# Reading a Binder Interface, One Change at a Time

The target is a phage ABA sandwich domain-containing protein from Paenibacillaceae. The binder is a minibinder of 70 residues.

Target sequence: MNNTWSNLTSFERNLLVGIKVMDFPNNKNFSDDWKNSFTYHHDLGMWNYSTNPRQAYDVIEKLIDEGHVVEIKIHNLKQFFCRIALSTEILSGTSFSEAESFQESICLAALRAKGYVIT

Starting binder sequence: MKVLIFEIEDPELVKKLYEEIAKQAKEQGLNVTIEFDDGVLKFSSPESLKELFELIIDNFEKLIEILSKQ

Backbone model:
């Protein structure tokens, strides 16, 4: 059980987002077939949600298409916050996810919006 | 309608970001509405916010670089 964001590699972070948020096929053991397909696309520079802010937009768009509202806040030019919820009313009671980049804060907020427990 | 809310604690930075993004979005003919009130940027579009988001990222990175030299 890998519930600590800081302990994940960027590949593991991106795979987690792919499975939990982007509806990629779920393989609890990350079987060779699925992992090889994800690795192939990742090596081509695709599905880099946690390291590429422009690809993190695909996460935002996915959640907005599902009816979510997305809020991003920046403090001190180095602290990024994101919260995502199914309405503005729910959003006001939702805790911000903090990270050192836009794309990481988006990924964390998206995982939490899907009910994934991550610290 | 797709909506993205942006808030930046630095009022001078958010104003500069607003002005440049609004200019570039108009020049590119993007189908977006940009609202700026009390330090909060609200972007909305009936289609996609992808090109706008790329403008936000590009301009934010540029402004951070400029400000870090002060």
């Amino acid at each position: 059980m890998n519930n600590t964001w800081s302990n994940l590699t960027s590949f593991e972070r991106n795979l987690l987002v792919g499975i939990k948020v982007m509806d990629f096929p779920n393989n609890k053991n990350f079987s060779d077939d699925w992992k090889n397909s994800f690795t192939y696309h990742h090596d081509l520079g695709m599905w880099n949600y946690s390291t590429n802010p422009r690809q993190a937009y695909d996460v935002i768009e996915k959640l907005i298409d599902e009816g979510h509202v997305v809020e991003i806040k920046i403090h001190n030019l180095k602290q990024f916050f994101c919260r995502i919820a199914l309405s503005t009313e729910i959003l006001s009671g939702t805790s911000f996810s903090e990270a050192e980049s836009f794309q990481e804060s988006i990924c964390l907020a998206a995982l939490r919006a899907k009910g994934y427990v991550i610290t | 309608m797709k909506v993205l809310i942006f808030e930046i604690e630095d009022p001078e930075l958010v104003k500069k970001l607003y002005e440049e993004i609004a200019k570039q979005a108009k020049e590119q003919g993007l189908n977006v509405t940009i609202e700026f009130d009390d330090g909060v940027l609200k972007f909305s579009s009936p289609e996609s916010l992808k090109e706008l988001f790329e403008l936000i990222i590009d301009n934010f990175e540029k402004l951070i670089e400029i400000l870090s030299k002060q």

Structures and outcomes here are computed, not measured: each effect rests on how a structure prediction model scores the interface. Whether any of these designs binds in reality is unknown.

## The site

The target offers a strand, V69 to I74, flanked by helix residues R54, Y57, I60, E61, I64 and D65, with F102 on another helix and L77 in a loop. Much of this surface is greasy, but it also carries charge: E61, D65 and E71 are acidic, while R54 and K73 are basic.

In the starting model, the binder meets it with two elements. Strand 1 (around K2 to I8) lies along the target strand, with backbone hydrogen bonds from I5 and E7 to V70, I72 and I74. Helix 2 (around L49 to L67) covers Y57, I60, F102 and L77, and its D58 and E61 form salt bridges with the target's R54.

Each variant below is compared with the reference, meaning the best design so far. A mutation is carried forward only when its variant becomes the new reference.

## V3M/F6V

Is the V3M/F6V variant, with both mutations in strand 1, expected to keep, gain or lose binding to the target?

Result: likely to keep it. The starting design stays the reference.

Residue 3 only grazes the target's I64 and V70, as valine or as methionine. Residue 6 changes more: F6 covers I72, I74 and F102, whereas V6 lightly touches I72 alone. The contacts don't explain why losing that coverage costs so little. One inference is that strand 1 tolerates a smaller side chain at position 6 as long as it stays greasy.

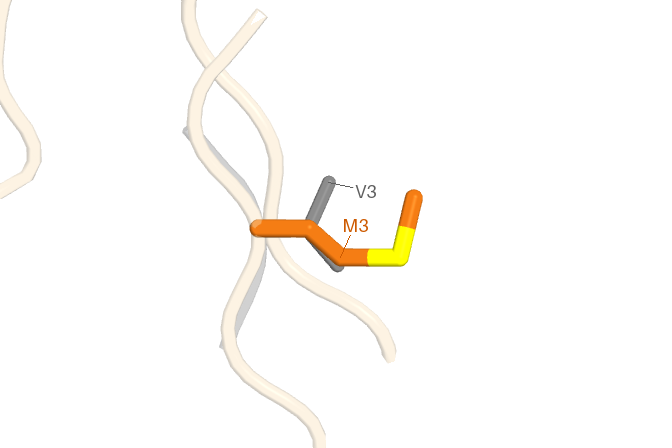
V3M in close-up, with the old side chain gray and the new one orange; no target residue, which would be blue, is close enough to be drawn. Throughout, dashed lines are the polar contacts of just the one model drawn; the text follows the consensus of the predictions, so the two can differ.

## E61D/I66A

What happens to affinity for the target when E61D and I66A are introduced together into helix 2?

Result: affinity is predicted to rise, and the variant becomes the reference. Both mutations are carried forward.

The contacts give little reason for it. E61 holds a salt bridge with the target's R54, and the shorter D61 shows no steady contact in this model. Residue 66 touches nothing before or after. The one gain is elsewhere, where the binder's F53 reaches the target's I106. The two mutations came together, so neither can take the credit.

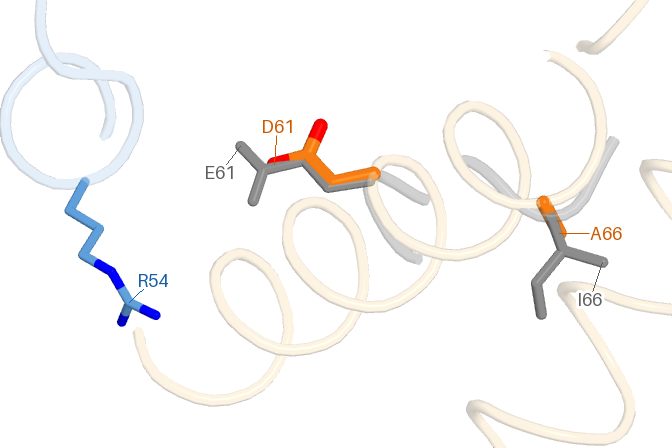
E61D and I66A in close-up, with the target's R54.

## K2E/E7D/D58S

Does the combination K2E/E7D/D58S help or harm the binder's predicted binding?

Result: it harms it, by a large predicted margin. The reference is unchanged.

K2 forms salt bridges with the target's E61 and D65. E2 instead sits close to E61 with the same charge, though it gains a hydrogen bond to Y57. On helix 2, S58 gives up the salt bridge that D58 makes with R54. D7 keeps the contacts of E7, including its closeness to the like-charged E71. A likely contributor is the charge reversal at residue 2, which puts acid against acid, but the three mutations are not separated.

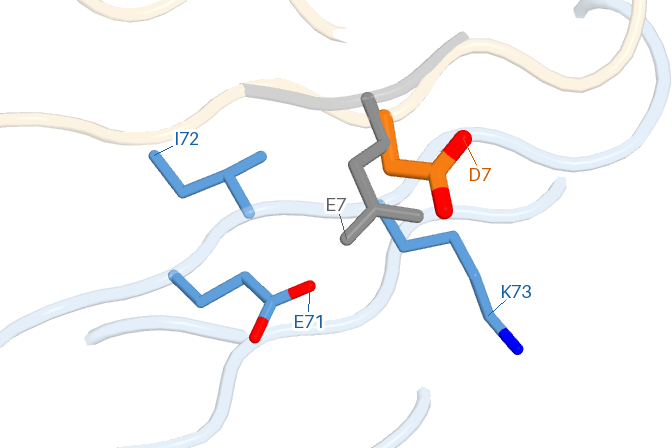
E7D in close-up, with the target's E71, I72 and K73.

## E7R/F53I/I64F

Is the E7R/F53I/I64F variant expected to keep, gain or lose binding to the target?

Result: likely to gain binding. It becomes the reference, and all three mutations are carried forward.

The binder shifts on the target. R7 now pairs with E71, where E7 faced it with like charge. I53 still packs on Y57 but exchanges I60 and I106 for E61. F64 covers L77, F80 and F102, where I64 reached only L77. Strand 1 also gains a backbone hydrogen bond between V3 and V70, while K2 loses its salt bridges. The broader greasy cover from F64 may help, though this variant alone cannot show which mutation matters.

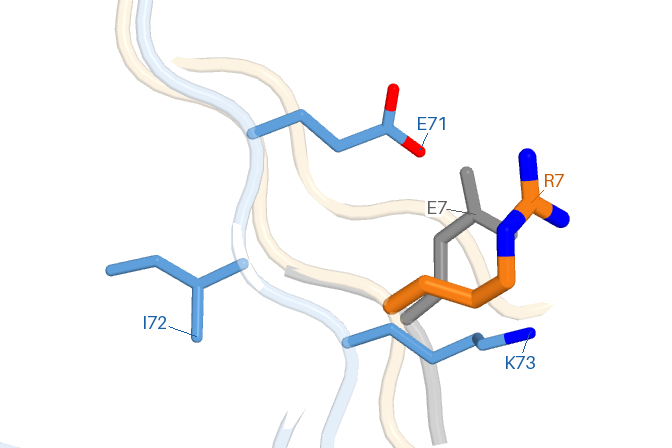
E7R in close-up, with the target's E71, I72 and K73.

## R7E

What happens to affinity for the target when R7E is introduced into the new reference?

Result: affinity is predicted to hold steady. R7 stays in the reference.

This puts the original glutamate back while keeping I53 and F64. The salt bridge with E71 is replaced by like charges, yet the backbone hydrogen bonds to I72 and I74 and the packing on K73 remain. The inference is that those shared contacts matter more here than the charge of the side chain. It also suggests that the previous gain does not depend on R7.

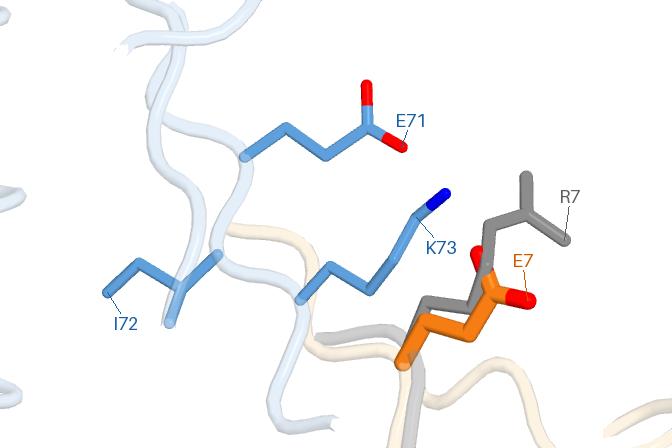
R7E in close-up, with the target's E71, I72 and K73.

## V3A/R7L

Does V3A/R7L, a pair of mutations in strand 1, help or harm the binder's predicted binding?

Result: it harms it, plainly. The reference is unchanged.

A3 keeps the packing on V69 and the backbone hydrogen bond with V70. L7 keeps its backbone bonds and its packing on K73 but loses the salt bridge with E71. That loss is not a sufficient explanation, because R7E loses the same salt bridge at no clear cost. K2 even regains a salt bridge with D65. The contacts leave this result unexplained, and the two mutations are not separated.

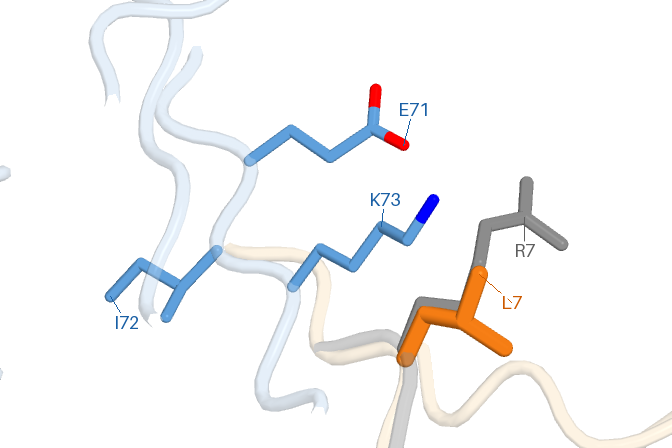
R7L in close-up, with the target's E71, I72 and K73.

## R7E/E9K/L41V

Is the R7E/E9K/L41V variant expected to keep, gain or lose binding to the target?

Result: likely to lose binding, by a large margin. The reference is unchanged.

The model does not settle on a trustworthy placement for this variant, so its new contacts cannot be read. In the reference, E9 packs on H75, hydrogen-bonds to it, and pairs through its backbone with I74; L41 has no steady target contact. R7E alone is nearly neutral, so suspicion falls on E9K, L41V or the combination. Which of these is responsible stays open.

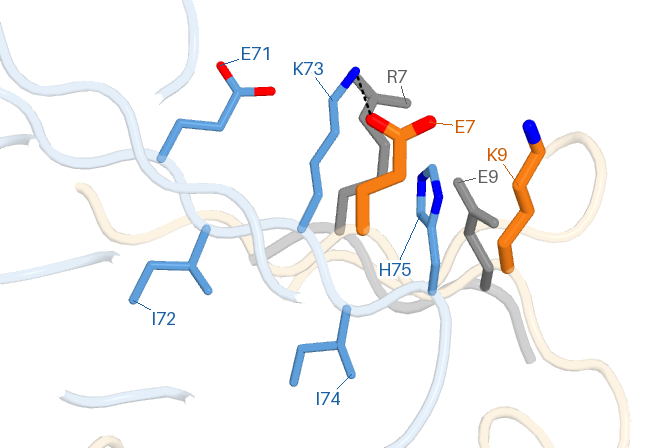
R7E and E9K in close-up, with the target's E71, I72, K73, I74 and H75.

## I5Y/L67A

What happens to affinity for the target when I5Y and L67A are introduced into the binder?

Result: affinity is predicted to fall, and the reference stays as it was.

Y5 keeps the backbone hydrogen bonds to V70 and I72 and adds packing on V69 and T88. Its neighbors pay for it: V3 loses V69 and its bond with V70, and L4 loses I64. At the end of helix 2, A67 only brushes L77, which L67 covers well. Tyrosine's bulk may be crowding strand 1, but the shortened residue 67 could contribute too.

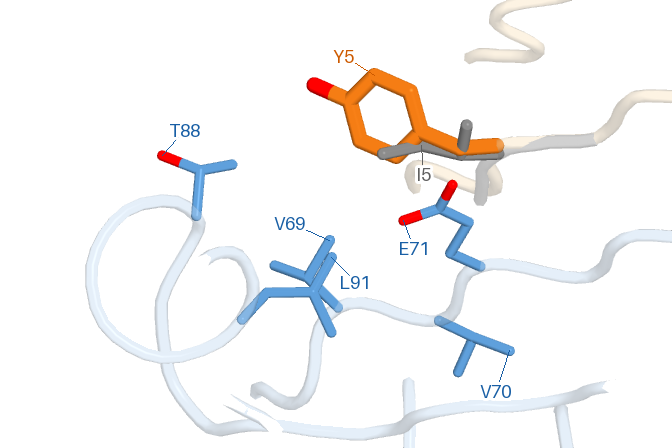
I5Y in close-up, with the target's V69, V70, E71, T88 and L91.

## I53V/I57L

Does I53V/I57L, a pair of small changes on helix 2, help or harm the binder's predicted binding?

Result: it harms it, with a large predicted loss. The reference is unchanged.

V53 keeps Y57 but loses E61. L57 keeps R54, leaves Y57, and picks up P53 and F102. Nearby, the binder's I56 also loses Y57. All the side chains involved are greasy, so the inference is that shape matters here as well as polarity. The pair does not show which mutation does more damage.

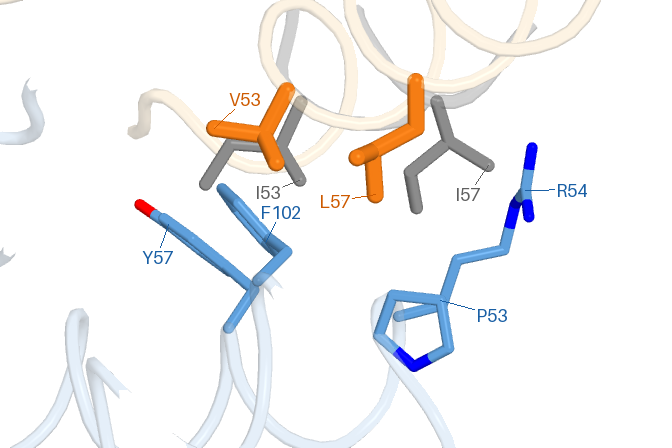
I57L and I53V in close-up, the old binder laid onto the new pose, with the target's P53, R54, Y57 and F102.

## L49K/I53M/F60Y

Is the L49K/I53M/F60Y variant expected to keep, gain or lose binding to the target?

Result: likely to lose binding, and by a lot. The reference is unchanged.

The three reference residues line helix 2: L49 on I64, I53 on Y57 and E61, and F60 on Y57 and F102. The variant has no reliable predicted placement, so what replaces those contacts is unknown. K49 brings a charge to a spot that packs on greasy I64, which is a plausible part of the loss, but the three mutations cannot be told apart.

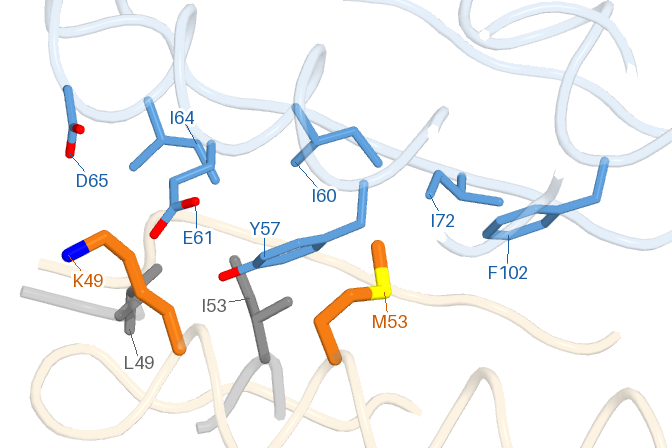
I53M and L49K in close-up, with target residues including Y57, E61, I64 and D65.

## P11S

What happens to affinity for the target when P11S is introduced into the binder?

Result: affinity is predicted to hold steady. P11 stays in the reference.

Residue 11, in helix 1, has no steady contact with the target as proline or as serine. The only change is at a distance, where E9 loses its hydrogen bond to H75. The small effect fits a position outside the interface, and suggests that the E9 hydrogen bond is not essential.

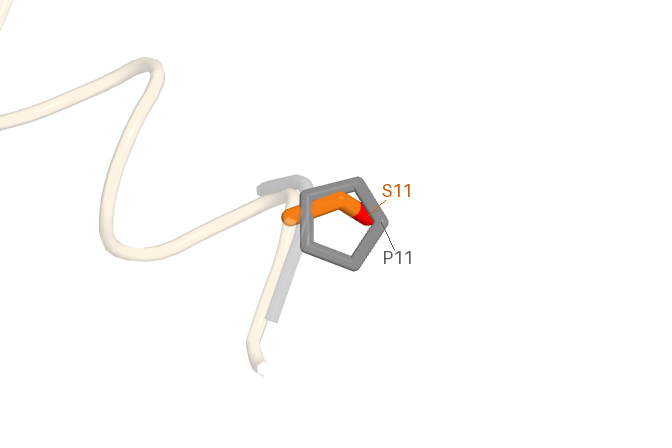
P11S in close-up, with no target residue close enough to be drawn.

## F60I

Does F60I, a single mutation on helix 2, help or harm the binder's predicted binding?

Result: it harms it, plainly. F60 stays.

F60 packs on Y57 and F102; I60 only skims Y57. New contacts appear in strand 1, including a salt bridge from K2 to D65, but they do not make up for it in the prediction. The likely reason is that isoleucine lacks the aromatic ring that covers the target's own aromatic residues.

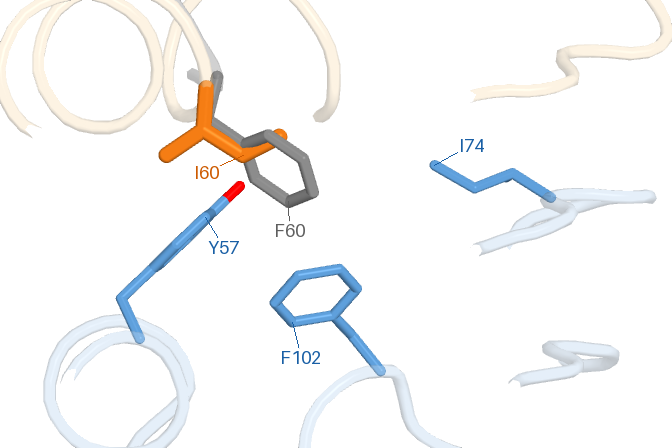
F60I in close-up, with the target's Y57, I74 and F102.

## E9Y

Is the E9Y variant expected to keep, gain or lose binding to the target?

Result: likely to keep it, at about the same level. E9 stays in the reference.

Y9 loses the hydrogen bond to H75 but still packs on it, adds K73, and keeps the backbone hydrogen bond with I74. R7 loses its salt bridge with E71. The inference is that tyrosine's packing compensates for the lost polar contacts.

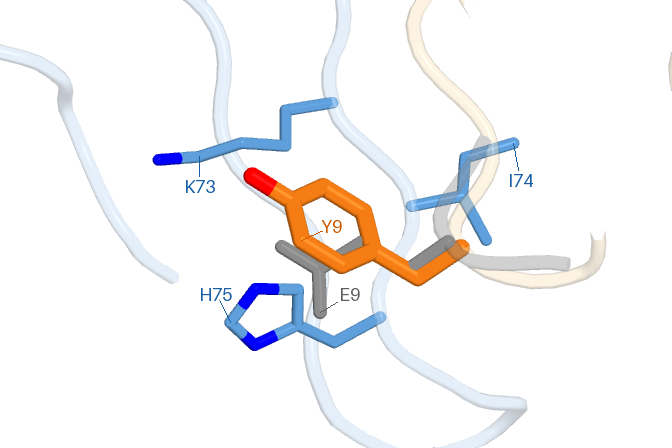
E9Y in close-up, with the target's K73, I74 and H75.

## F6N/E54L

What happens to affinity for the target when F6N and E54L are introduced into the binder?

Result: affinity is predicted to fall sharply. The reference is unchanged.

F6 packs on I72 in the reference, and E54 sits near the like-charged E61. Leucine would remove that clash of charge, yet the variant has no dependable placement. Polar asparagine is a poor match for greasy I72, which may be part of the reason, though E54L is not tested apart from it.

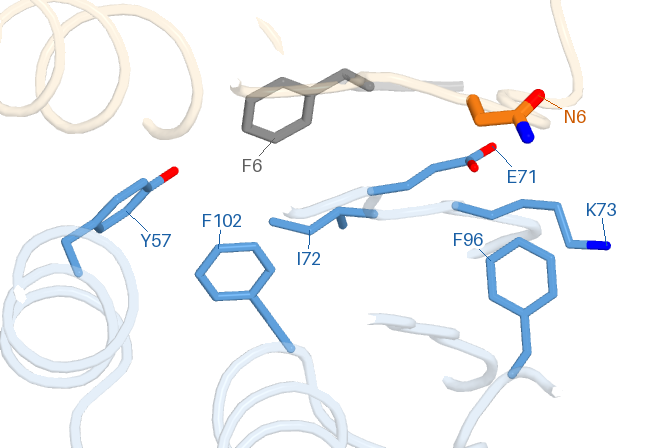
F6N in close-up, the variant laid onto the earlier design's pose, with target residues including I72, K73 and F102.

## L63A

Does L63A, a single mutation on helix 2, help or harm the binder's predicted binding?

Result: it helps. The variant becomes the reference, and L63A is carried forward.

L63 barely meets I74, and A63 does not touch the target at all. The neighboring F64, however, now packs on I74. A reasonable inference is that the smaller alanine makes room for the phenylalanine to settle there.

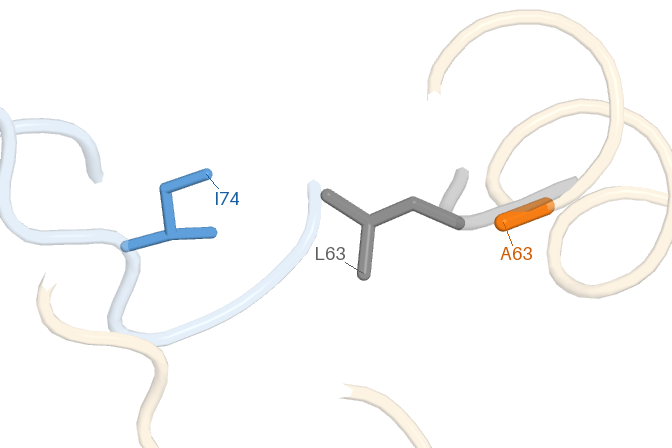
L63A in close-up, with the target's I74.

## I8D

Is the I8D variant expected to keep, gain or lose binding to the target?

Result: likely to lose binding, by a large margin. I8 stays.

D8 still packs on I74, and L13 even gains L77, so counting neighbors would miss the problem. The likely reason is chemical: aspartate sets a negative charge against a greasy isoleucine.

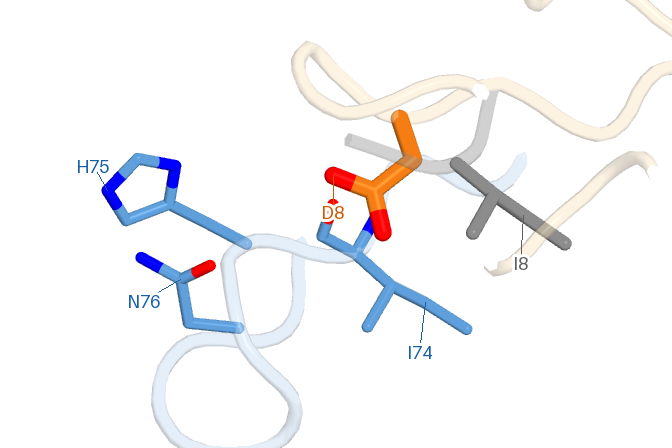
I8D in close-up, with the target's I74, H75 and N76.

## K50R/F60W/D61V

What happens to affinity for the target when K50R, F60W and D61V are introduced into helix 2?

Result: affinity is predicted to fall by a large amount. The reference is unchanged.

R50 gains a salt bridge with E61, and W60 packs more fully on I74. V61, however, cannot replace the salt bridge that D61 now makes with R54, although D58 picks one up. Losing the acid at residue 61 may contribute, but the contacts don't account for so large a drop, and the mutations came together.

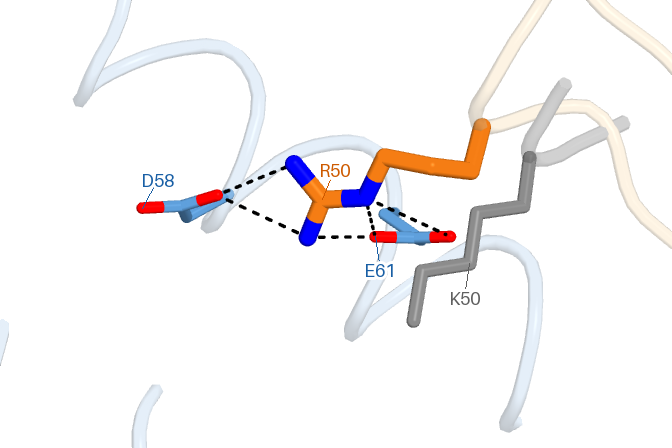
K50R in close-up, with the target's D58 and E61.

## K2Y/I8V/F60L

Does K2Y/I8V/F60L, which touches both strand 1 and helix 2, help or harm the binder's predicted binding?

Result: it harms it, with a large predicted loss. The reference stands.

Y2 keeps I64 and adds D65, and L60 gains I74. Against that, V8 barely reaches I74, V3 loses its backbone hydrogen bond with V70, and I56 loses Y57. Valine's smaller size may explain the weaker contact at residue 8; the share of each mutation is unknown.

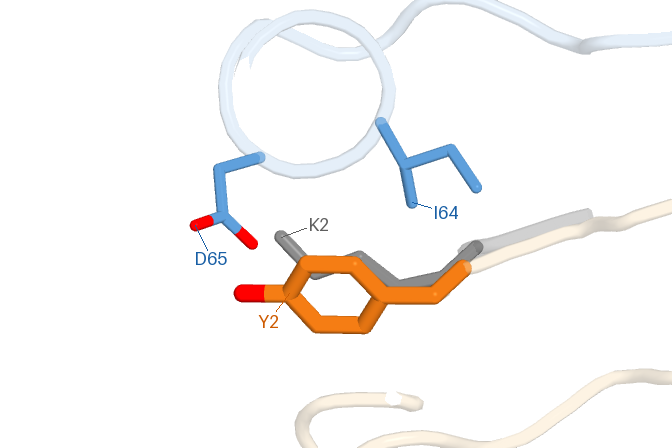
K2Y in close-up, with the target's I64 and D65.

## The overall best

The best design is the reference set by L63A. It carries E7R, F53I, E61D, L63A, I64F and I66A, and is predicted to bind far better than the start.

Final binder sequence: MKVLIFRIEDPELVKKLYEEIAKQAKEQGLNVTIEFDDGVLKFSSPESLKELIELIIDNFDKAFEALSKQ

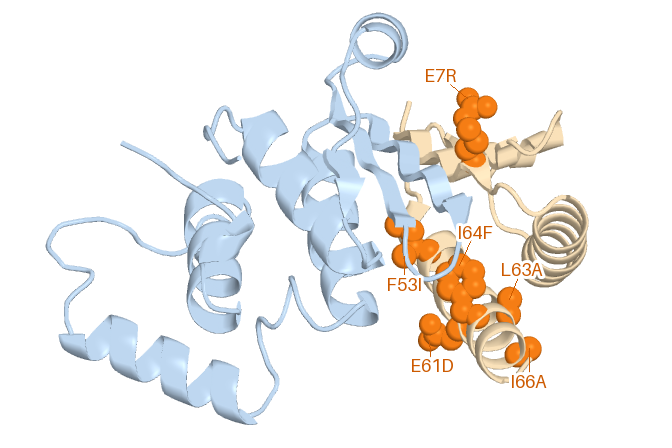
The whole final complex, target pale blue and binder pale orange, with the side chains that differ from the start as orange spheres.

## What this target wants from a binder

The predictions favor a strand paired with the target's V70, I72 and I74, backed by a helix over Y57, R54 and L77.

On the strand, residue 8 wants a greasy side chain against I74; aspartate alone is costly there. Residue 6 accepts phenylalanine and, in the starting design, valine; asparagine appears only in a losing pair. Residue 7 tolerates arginine or glutamate, so its salt bridge with E71 looks optional. Residue 9 accepts glutamate or tyrosine, while lysine remains doubtful. At residue 2, lysine suits the acidic E61 and D65, and glutamate is best avoided, with the caution that it was tried only in company.

On the helix, keep phenylalanine at 60: isoleucine alone lowers the prediction, and tyrosine, tryptophan and leucine all sit in losing combinations. Leucine at 49 and isoleucine at 53 and 57 belong to the best design, and their replacements appear only in losing groups. Phenylalanine at 64, with alanine beside it at 63, is favored for covering I74 and L77. An acid at 61 can pair with R54.

Avoid placing charge against the greasy I74, and don't judge a change by its number of contacts alone. Several losing variants gain contacts, and some harmless ones lose them.